# Substitutions in a nanobody against a DUF982 protein

The starting design was a 122-residue nanobody modelled against a DUF982 domain-containing protein from the Rhizobium/Agrobacterium group. Its CDR loops lay mainly across the target's helices, and its framework met the target's N-terminal region.

Target: MESGTNGSNFNLIGWRSSNVTSSIKRVFRPLRFDREGNGCIFIGSVEDAIEFVADSWPVRAGEAYENALQACIDGINDRISPNAVRQILYSSATAAGLHVSE

Starting nanobody: EVQLQASGGGFVQPGGSLRLSCAASGATSRVNIMGWFRQAPGKEREFVSAIISPPSSLHYYADSVKGRFTISRDNSKNTVYLQMNSLRAEDTATYYCAWLPLARLVTGPPYWGQGTQVTVSS

Modelled complex:
């Protein structure tokens, strides 16, 4: 794993402007995350993936976590497609021991 | 309420260095992003650098400062630093620090600190 910088196109509406937020989500075919006990969460957009990784990831350290975070940020900055975010999120979640299905 | 205190600005000659710091208080989010923006007179506020915690290994820089500026963070003090080396006249600006929970990255807005002035002139 390399730590790194992610270019000058750090285009975040919330960072640039207090006045305008985009309502258009970067959608992808949902991933299903199962929880112990009974229940599931569906993640179907890059915006929802950011919230999930920020709030629900089991261990906020290590390569899987950093890959998921990087993918979400790359997706929000339109550096990779929503489907590419989905693929990276799936593989990273699997590596982190989450119960994820397509 | 999140409060941000920025410091470390000043007057410096071209080629010099300054270190900015910004301490956050009242911040409770487990995953958050802190960063720096700058605004020169007559220009729009522009992104300089940001760091995500945890982990502090993810950082971002504007192309204009890449290789010259280094962002870092002391999580025990909720403080972000910007080491600015090889300063140029074009770096003259008011520097603002910002904080927001990562989960609210696209819904914003961040909390903003008061600015600290950096002046690079011979």
């Amino acid at each position: 794993m390399e730590s790194g910088t992610n270019g000058s196109n750090f285009n975040l509406i919330g960072w640039r402007s207090s006045n305008v937020t985009s309502s258009i989500k970067r959608v992808f075919r949902p991933l299903r995350f199962d929880r112990e006990g009974n229940g599931c969460i569906f993640i179907g957009s890059v915006e929802d993936a950011i919230e999930f990784v920020a709030d629900s990831w089991p261990v906020r350290a290590g390569e899987a976590y950093e890959n998921a975070l990087q993918a979400c940020i790359d997706g929000i900055n339109d550096r990779i497609s929503p489907n590419a975010v989905r693929q990276i999120l799936y593989s990273s979640a699997t590596a982190a021991g989450l119960h994820v299905s397509e | 309420e999140v409060q941000l205190q920025a410091s470390g600005g000043g007057f410096v000659q071209p080629g010099g260095s300054l270190r900015l710091s910004c301490a956050a208080s009242g911040a409770t989010s487990r995953v958050n992003i802190m960063g720096w923006f700058r605004q020169a007179p007559g220009k729009e506020r522009e992104f300089v650098s940001a760091i995500i915690s945890p982990p502090s290994s993810l950082h971002y820089y504007a192309d204009s400062v890449k290789g010259r500026f280094t962002i870092s963070r002391d999580n025990s003090k909720n403080t972000v630093y910007l080491q600015m080396n090889s300063l140029r006249a074009e770096d003259t600006a008011t520097y603002y620090c910002a904080w927001l929970p990562l989960a609210r990255l696209v819904t914003g807005p961040p909390y903003w600190g008061q600015g600290t002035q950096v002046t690079v002139s011979s």

Numbering runs sequentially along each chain and follows no antibody scheme. In CDR3, L102 rested on target I50, A54 and L69. In CDR2, I52 met target I73, L58 met target L69, and S57 hydrogen-bonded to target E66. Framework F37 and F47 covered target W15 and F10, respectively.

Each step modified the template, meaning the best design so far. All structures and effects were computed, and none was confirmed by experiment.

## 1. A98G + L105K

In CDR3, A98 touched target W15 and L105 touched target L12. The predicted effect was strongly negative. No reliable pose emerged, so contacts could not explain it, though glycine may have loosened the loop's base or lysine may have put charge against a nonpolar surface.

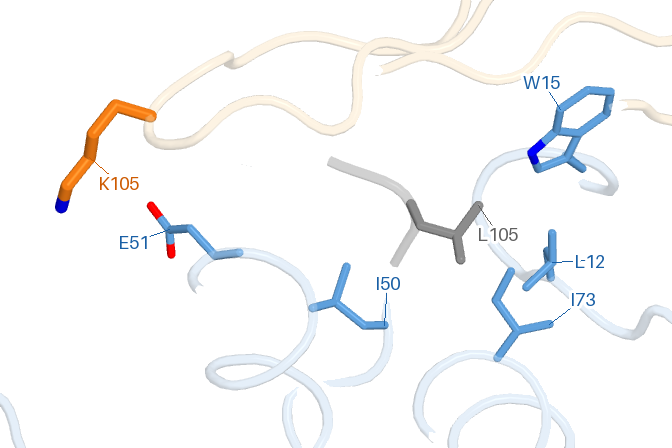
L105K laid onto the template's pose, with the old side chain gray, the new one orange, and target L12, W15, I50, E51 and I73 blue. Throughout, dashed lines are the polar contacts of just the one model drawn; only those that persist from model to model count as bonds in the text.

## 2. A103K + P110V

CDR3 residues A103 and P110 lay against target E51 and W15, respectively. The pair had a positive predicted effect and entered the template. In a shifted pose, K103 still met target E51, while V110 only grazed target W15. Lysine plausibly suited the acidic surroundings, but neither substitution was tested alone.

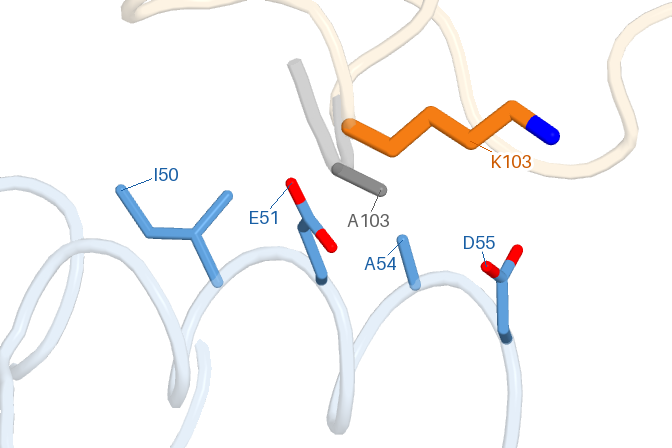
A103K beside target I50, E51, A54 and D55.

## 3. L102F

L102 in CDR3 sat on target I50, A54 and L69. The predicted effect was positive, and F102 was carried forward. The ring kept those partners and reached target C72 and I73, probably filling the hydrophobic space between the helices more completely. As the pose adjusted, L105 gained target I50 and I76, and K103 left target E51.

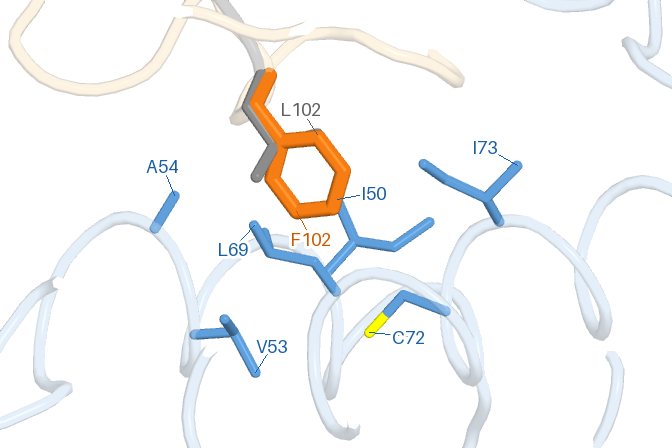
L102F among target I50, A54, L69, C72 and I73, with the old binder laid onto the new pose.

## 4. L105F

L105 contacted target I50 and I76 and shared a backbone hydrogen bond with target G14. The substitution was negative in the prediction and was dropped. F105 touched target F10, L12, I50 and I76, but F102 lost target C72, suggesting that the added bulk disturbed neighbouring packing.

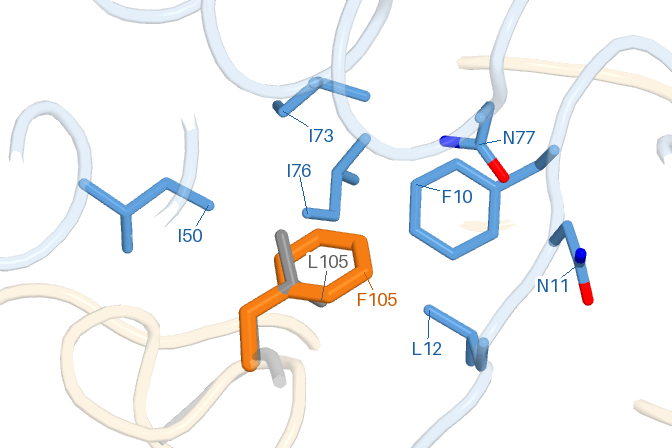
L105F near target F10, L12, I50 and I76.

## 5. L58S + K103S

L58 in CDR2 rested on target L69 and Q70, while K103 lay against target A54 and formed a salt bridge with target D55. A large negative effect was predicted. The pose moved, S58 hydrogen-bonded to target Q70, S103 hardly reached the target, and S57 lost its bond to target E66. Lost nonpolar contact and lost charge pairing could both have contributed.

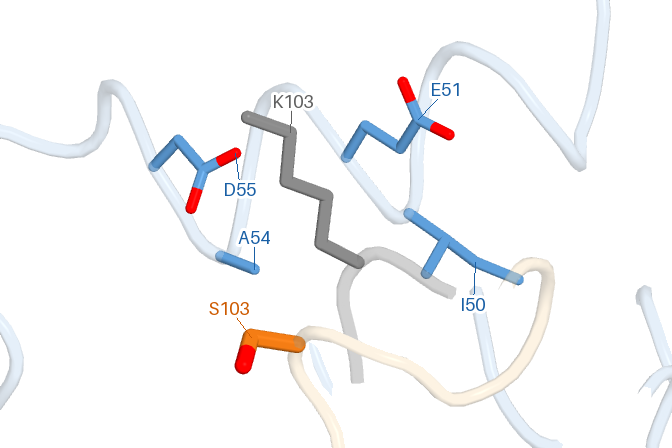
K103S beside target I50, E51, A54 and D55.

## 6. L105R

Arginine replaced the CDR3 leucine lying on target I50 and I76. The predicted effect was strongly negative. In an altered pose, R105 paired with target D48 and contacted target E51, but also approached the positive charge of target K25. The new salt bridge apparently could not make up for leaving the hydrophobic patch.

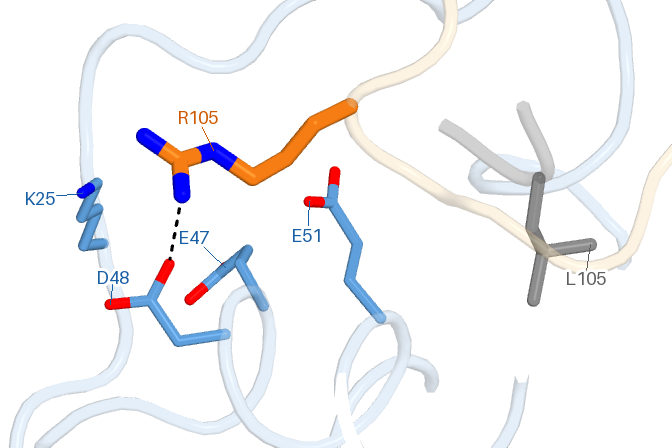
L105R near target K25, E47, D48 and E51, with the old binder laid onto the new pose.

## 7. L100Q

L100 in CDR3 had no consistent target partner in this template. The prediction showed a large negative effect. Q100 hydrogen-bonded to target W15, but the binder shifted, separating K103 from target D55 and L105 from target I50 and I76. Those losses seemingly outweighed new salt bridges made by binder R30 and R104.

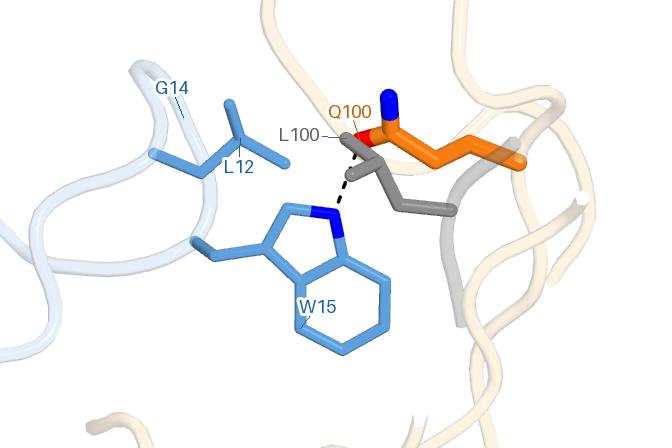
L100Q near target L12, G14 and W15.

## 8. R30L + S56F

R30 in CDR1 sat near the like-charged target R60, and S56 in CDR2 hydrogen-bonded to target E66. Together the substitutions had a strongly negative predicted effect. The binder could not be placed with confidence. Exchanging a small hydrogen-bonding residue for a bulky ring was one possible cause.

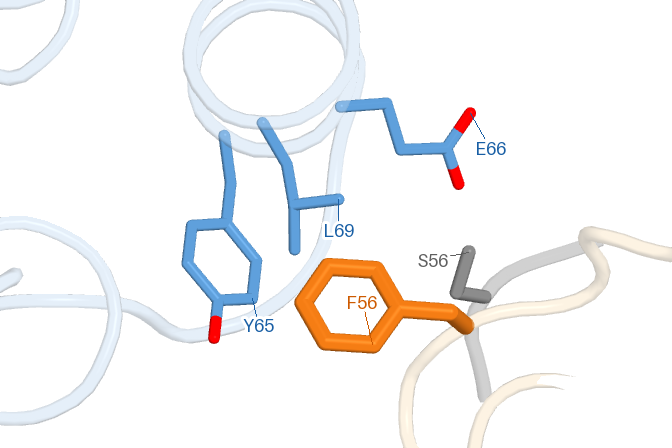
S56F near target Y65, E66 and L69.

## 9. I52V + S57G

In CDR2, I52 touched target I73, and S57 held target E66 through hydrogen bonds, including one involving backbone. The predicted effect was large and negative. There was no dependable pose to inspect, but valine may have reduced packing, or glycine may have made the loop too flexible.

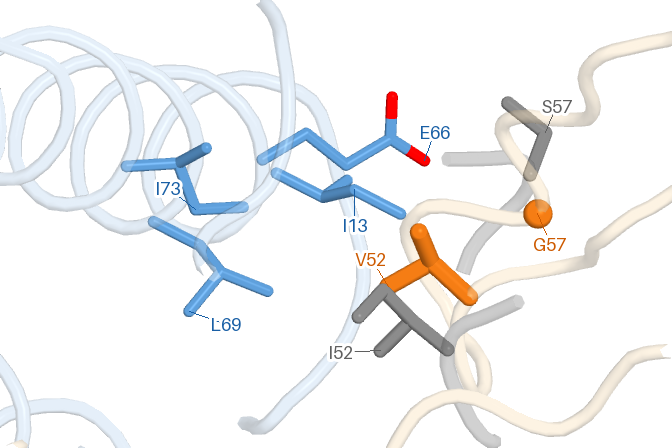
I52V + S57G with target I13, E66, L69 and I73.

## 10. L58G

This substitution removed the CDR2 side chain covering target L69 and Q70. Its predicted effect was strongly negative. The pose changed, and G58 only brushed target Q70. As with the earlier serine, the likely cost was missing hydrophobic contact.

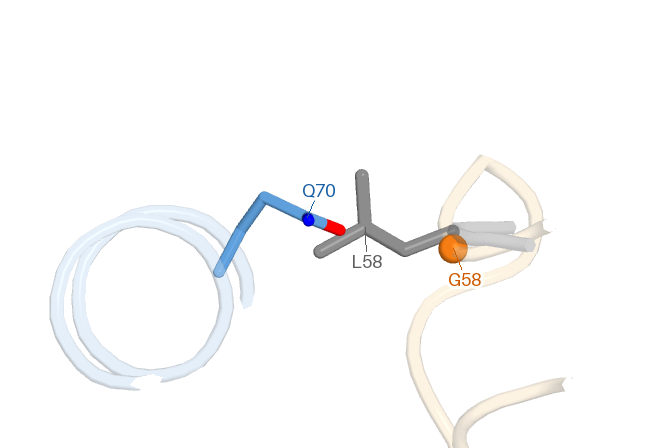
L58G beside target Q70, with the old binder laid onto the new pose.

## 11. R30L + L105I

R30 lay close to target R60, and L105 rested on target I50 and I76. The predicted effect was about neutral, so the template was kept. In a shifted pose, L30 had no stable partner and I105 touched target W15 and I50. Isoleucine probably preserved the size and nonpolar character of leucine, although the two substitutions could have offset each other.

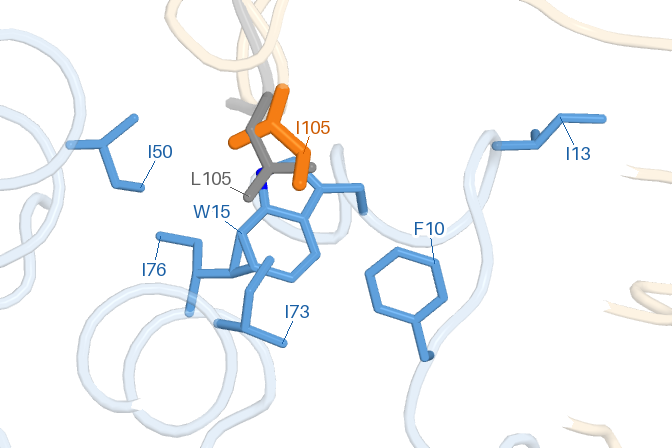
L105I among target F10, W15, I50, I73 and I76.

## 12. S56A + K103H

S56 made a hydrogen bond to target E66, and K103 a salt bridge to target D55. The prediction for this pair was negative. A56 made no lasting contact, and H103 only skimmed target I50, E51 and A54. Either lost polar interaction could have mattered, since alanine lacks a hydroxyl and histidine is mostly uncharged.

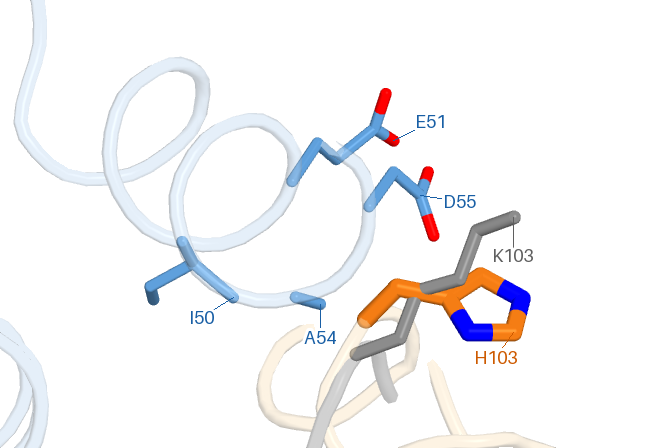
K103H beside target I50, E51, A54 and D55.

## 13. P101L + R104K

Neither P101 nor R104, both in CDR3, touched the target consistently. The predicted effect was positive, and both substitutions joined the template. L101 and K104 also lacked regular partners, so contacts did not explain the gain. Replacing proline may have let the loop settle differently.

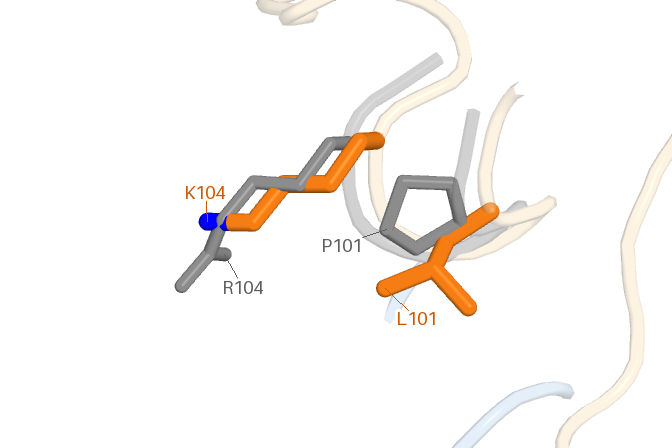
P101L + R104K, with no target residue close enough to be drawn.

## 14. L58F

L58 still lay on target L69 and Q70. Phenylalanine gave a negative predicted effect. It additionally reached target E66 and I73, but binder S56 and S57 lost their hydrogen bonds to target E66. With the serine and glycine results, this suggested that the site suited a medium-sized hydrophobic residue.

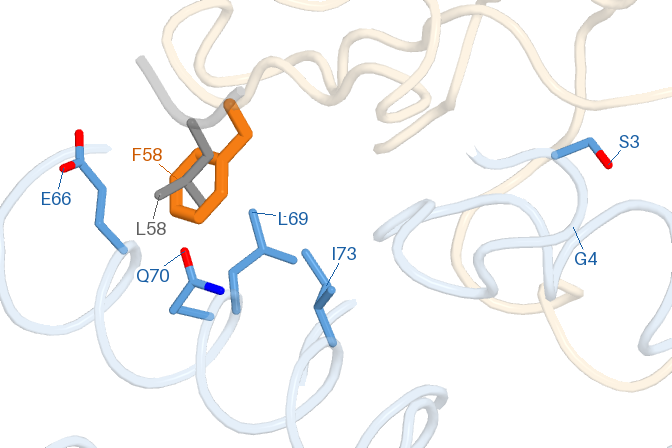
L58F against target E66, L69, Q70 and I73.

## 15. I52E + T107I

I52 in CDR2 contacted target I73, whereas T107 in CDR3 had no persistent partner. The effect was predicted to be strongly negative. No trustworthy pose resulted. Burying a carboxylate against a nonpolar residue was a plausible cause, though T107I could not be excluded.

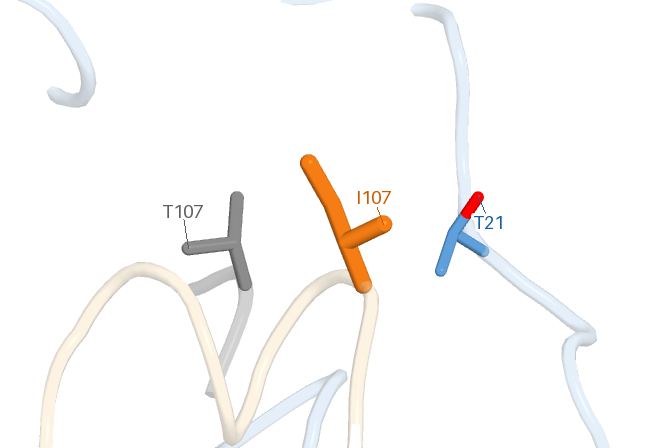
T107I near target T21, with the variant laid onto the template's pose.

## 16. S57I + F102L

S57 had a backbone hydrogen bond with target E66, and F102 nestled among target I50, V53, A54, L69, C72 and I73. A strongly negative predicted effect followed. The pose shifted, and L102 retained only target I50 and A54. I57 leaned on target E66, which lost its bonds to binder positions 56 and 57. This agreed with the gain from L102F, although either substitution may have contributed.

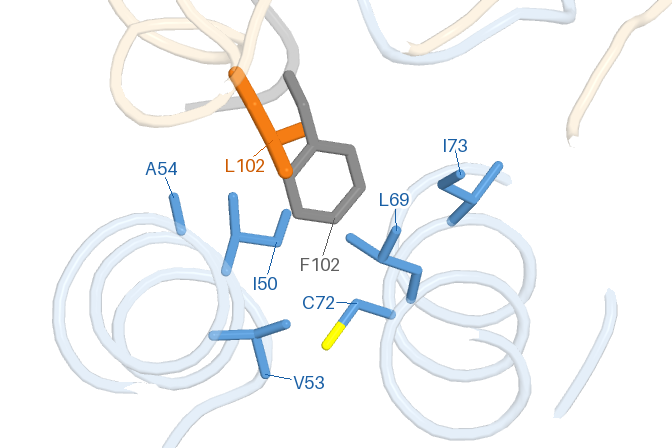
F102L among target I50, V53, A54, L69, C72 and I73.

## 17. S56P + L105Y

S56 bonded to target E66, and L105 now touched target I50, I73 and I76. The predicted effect was negative. P56 had no regular contact, while Y105 lay on target W15, I50 and I76 and hydrogen-bonded to target N77. S57 lost its bond to target E66, and F102 lost target V53 and C72. Proline may have distorted CDR2, and tyrosine may have unsettled F102 much as L105F appeared to.

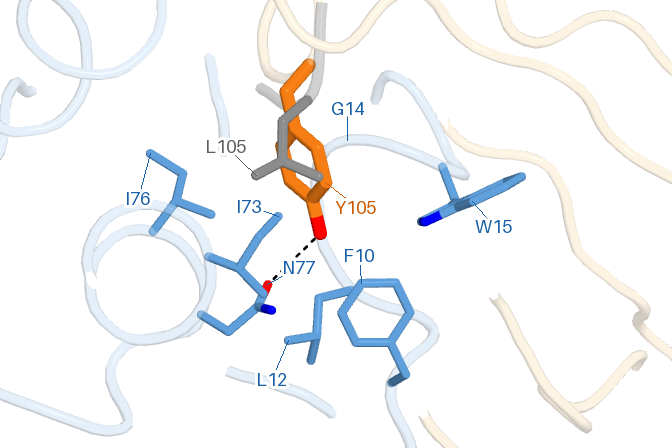
L105Y near target F10, W15, I73, I76 and N77.

## The best design and what the predictions favored

The best design came from step 13 and carried P101L + L102F + A103K + R104K + P110V. Its predicted advantage over the start was large, and its interface was modelled with confidence.

Final nanobody: EVQLQASGGGFVQPGGSLRLSCAASGATSRVNIMGWFRQAPGKEREFVSAIISPPSSLHYYADSVKGRFTISRDNSKNTVYLQMNSLRAEDTATYYCAWLLFKKLVTGPVYWGQGTQVTVSS

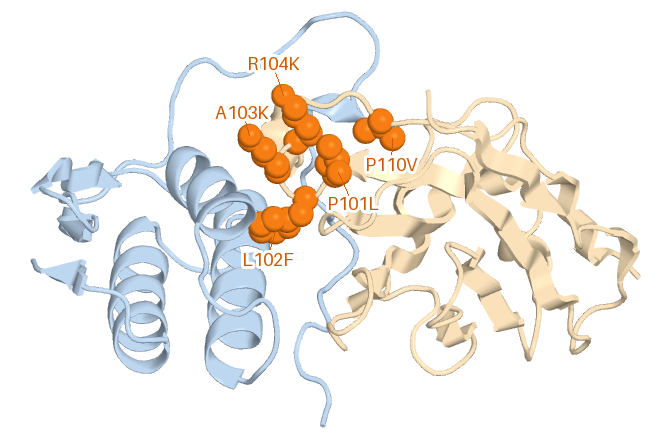
The final complex, with the target pale blue, the binder pale orange, and side chains that differ from the start as orange spheres.

The predictions favored a hydrophobic centre with closely matched side-chain sizes: phenylalanine at binder position 102 between the target helices, leucine or possibly isoleucine at 105 near target I50, and leucine at 58 on target L69 and Q70. Binder I52 covered target I73, and the framework aromatics, which were never varied, covered target F10 and W15.

Around that centre, they favored serines at 56 and 57 for target E66 and lysine at 103 for target D55, although the evidence for these positions and for 52 came only from paired substitutions. They argued against charge at 105, glutamine at 100, very small residues at 58, and aromatic rings at 58 or 105, where new contacts came at the expense of existing ones.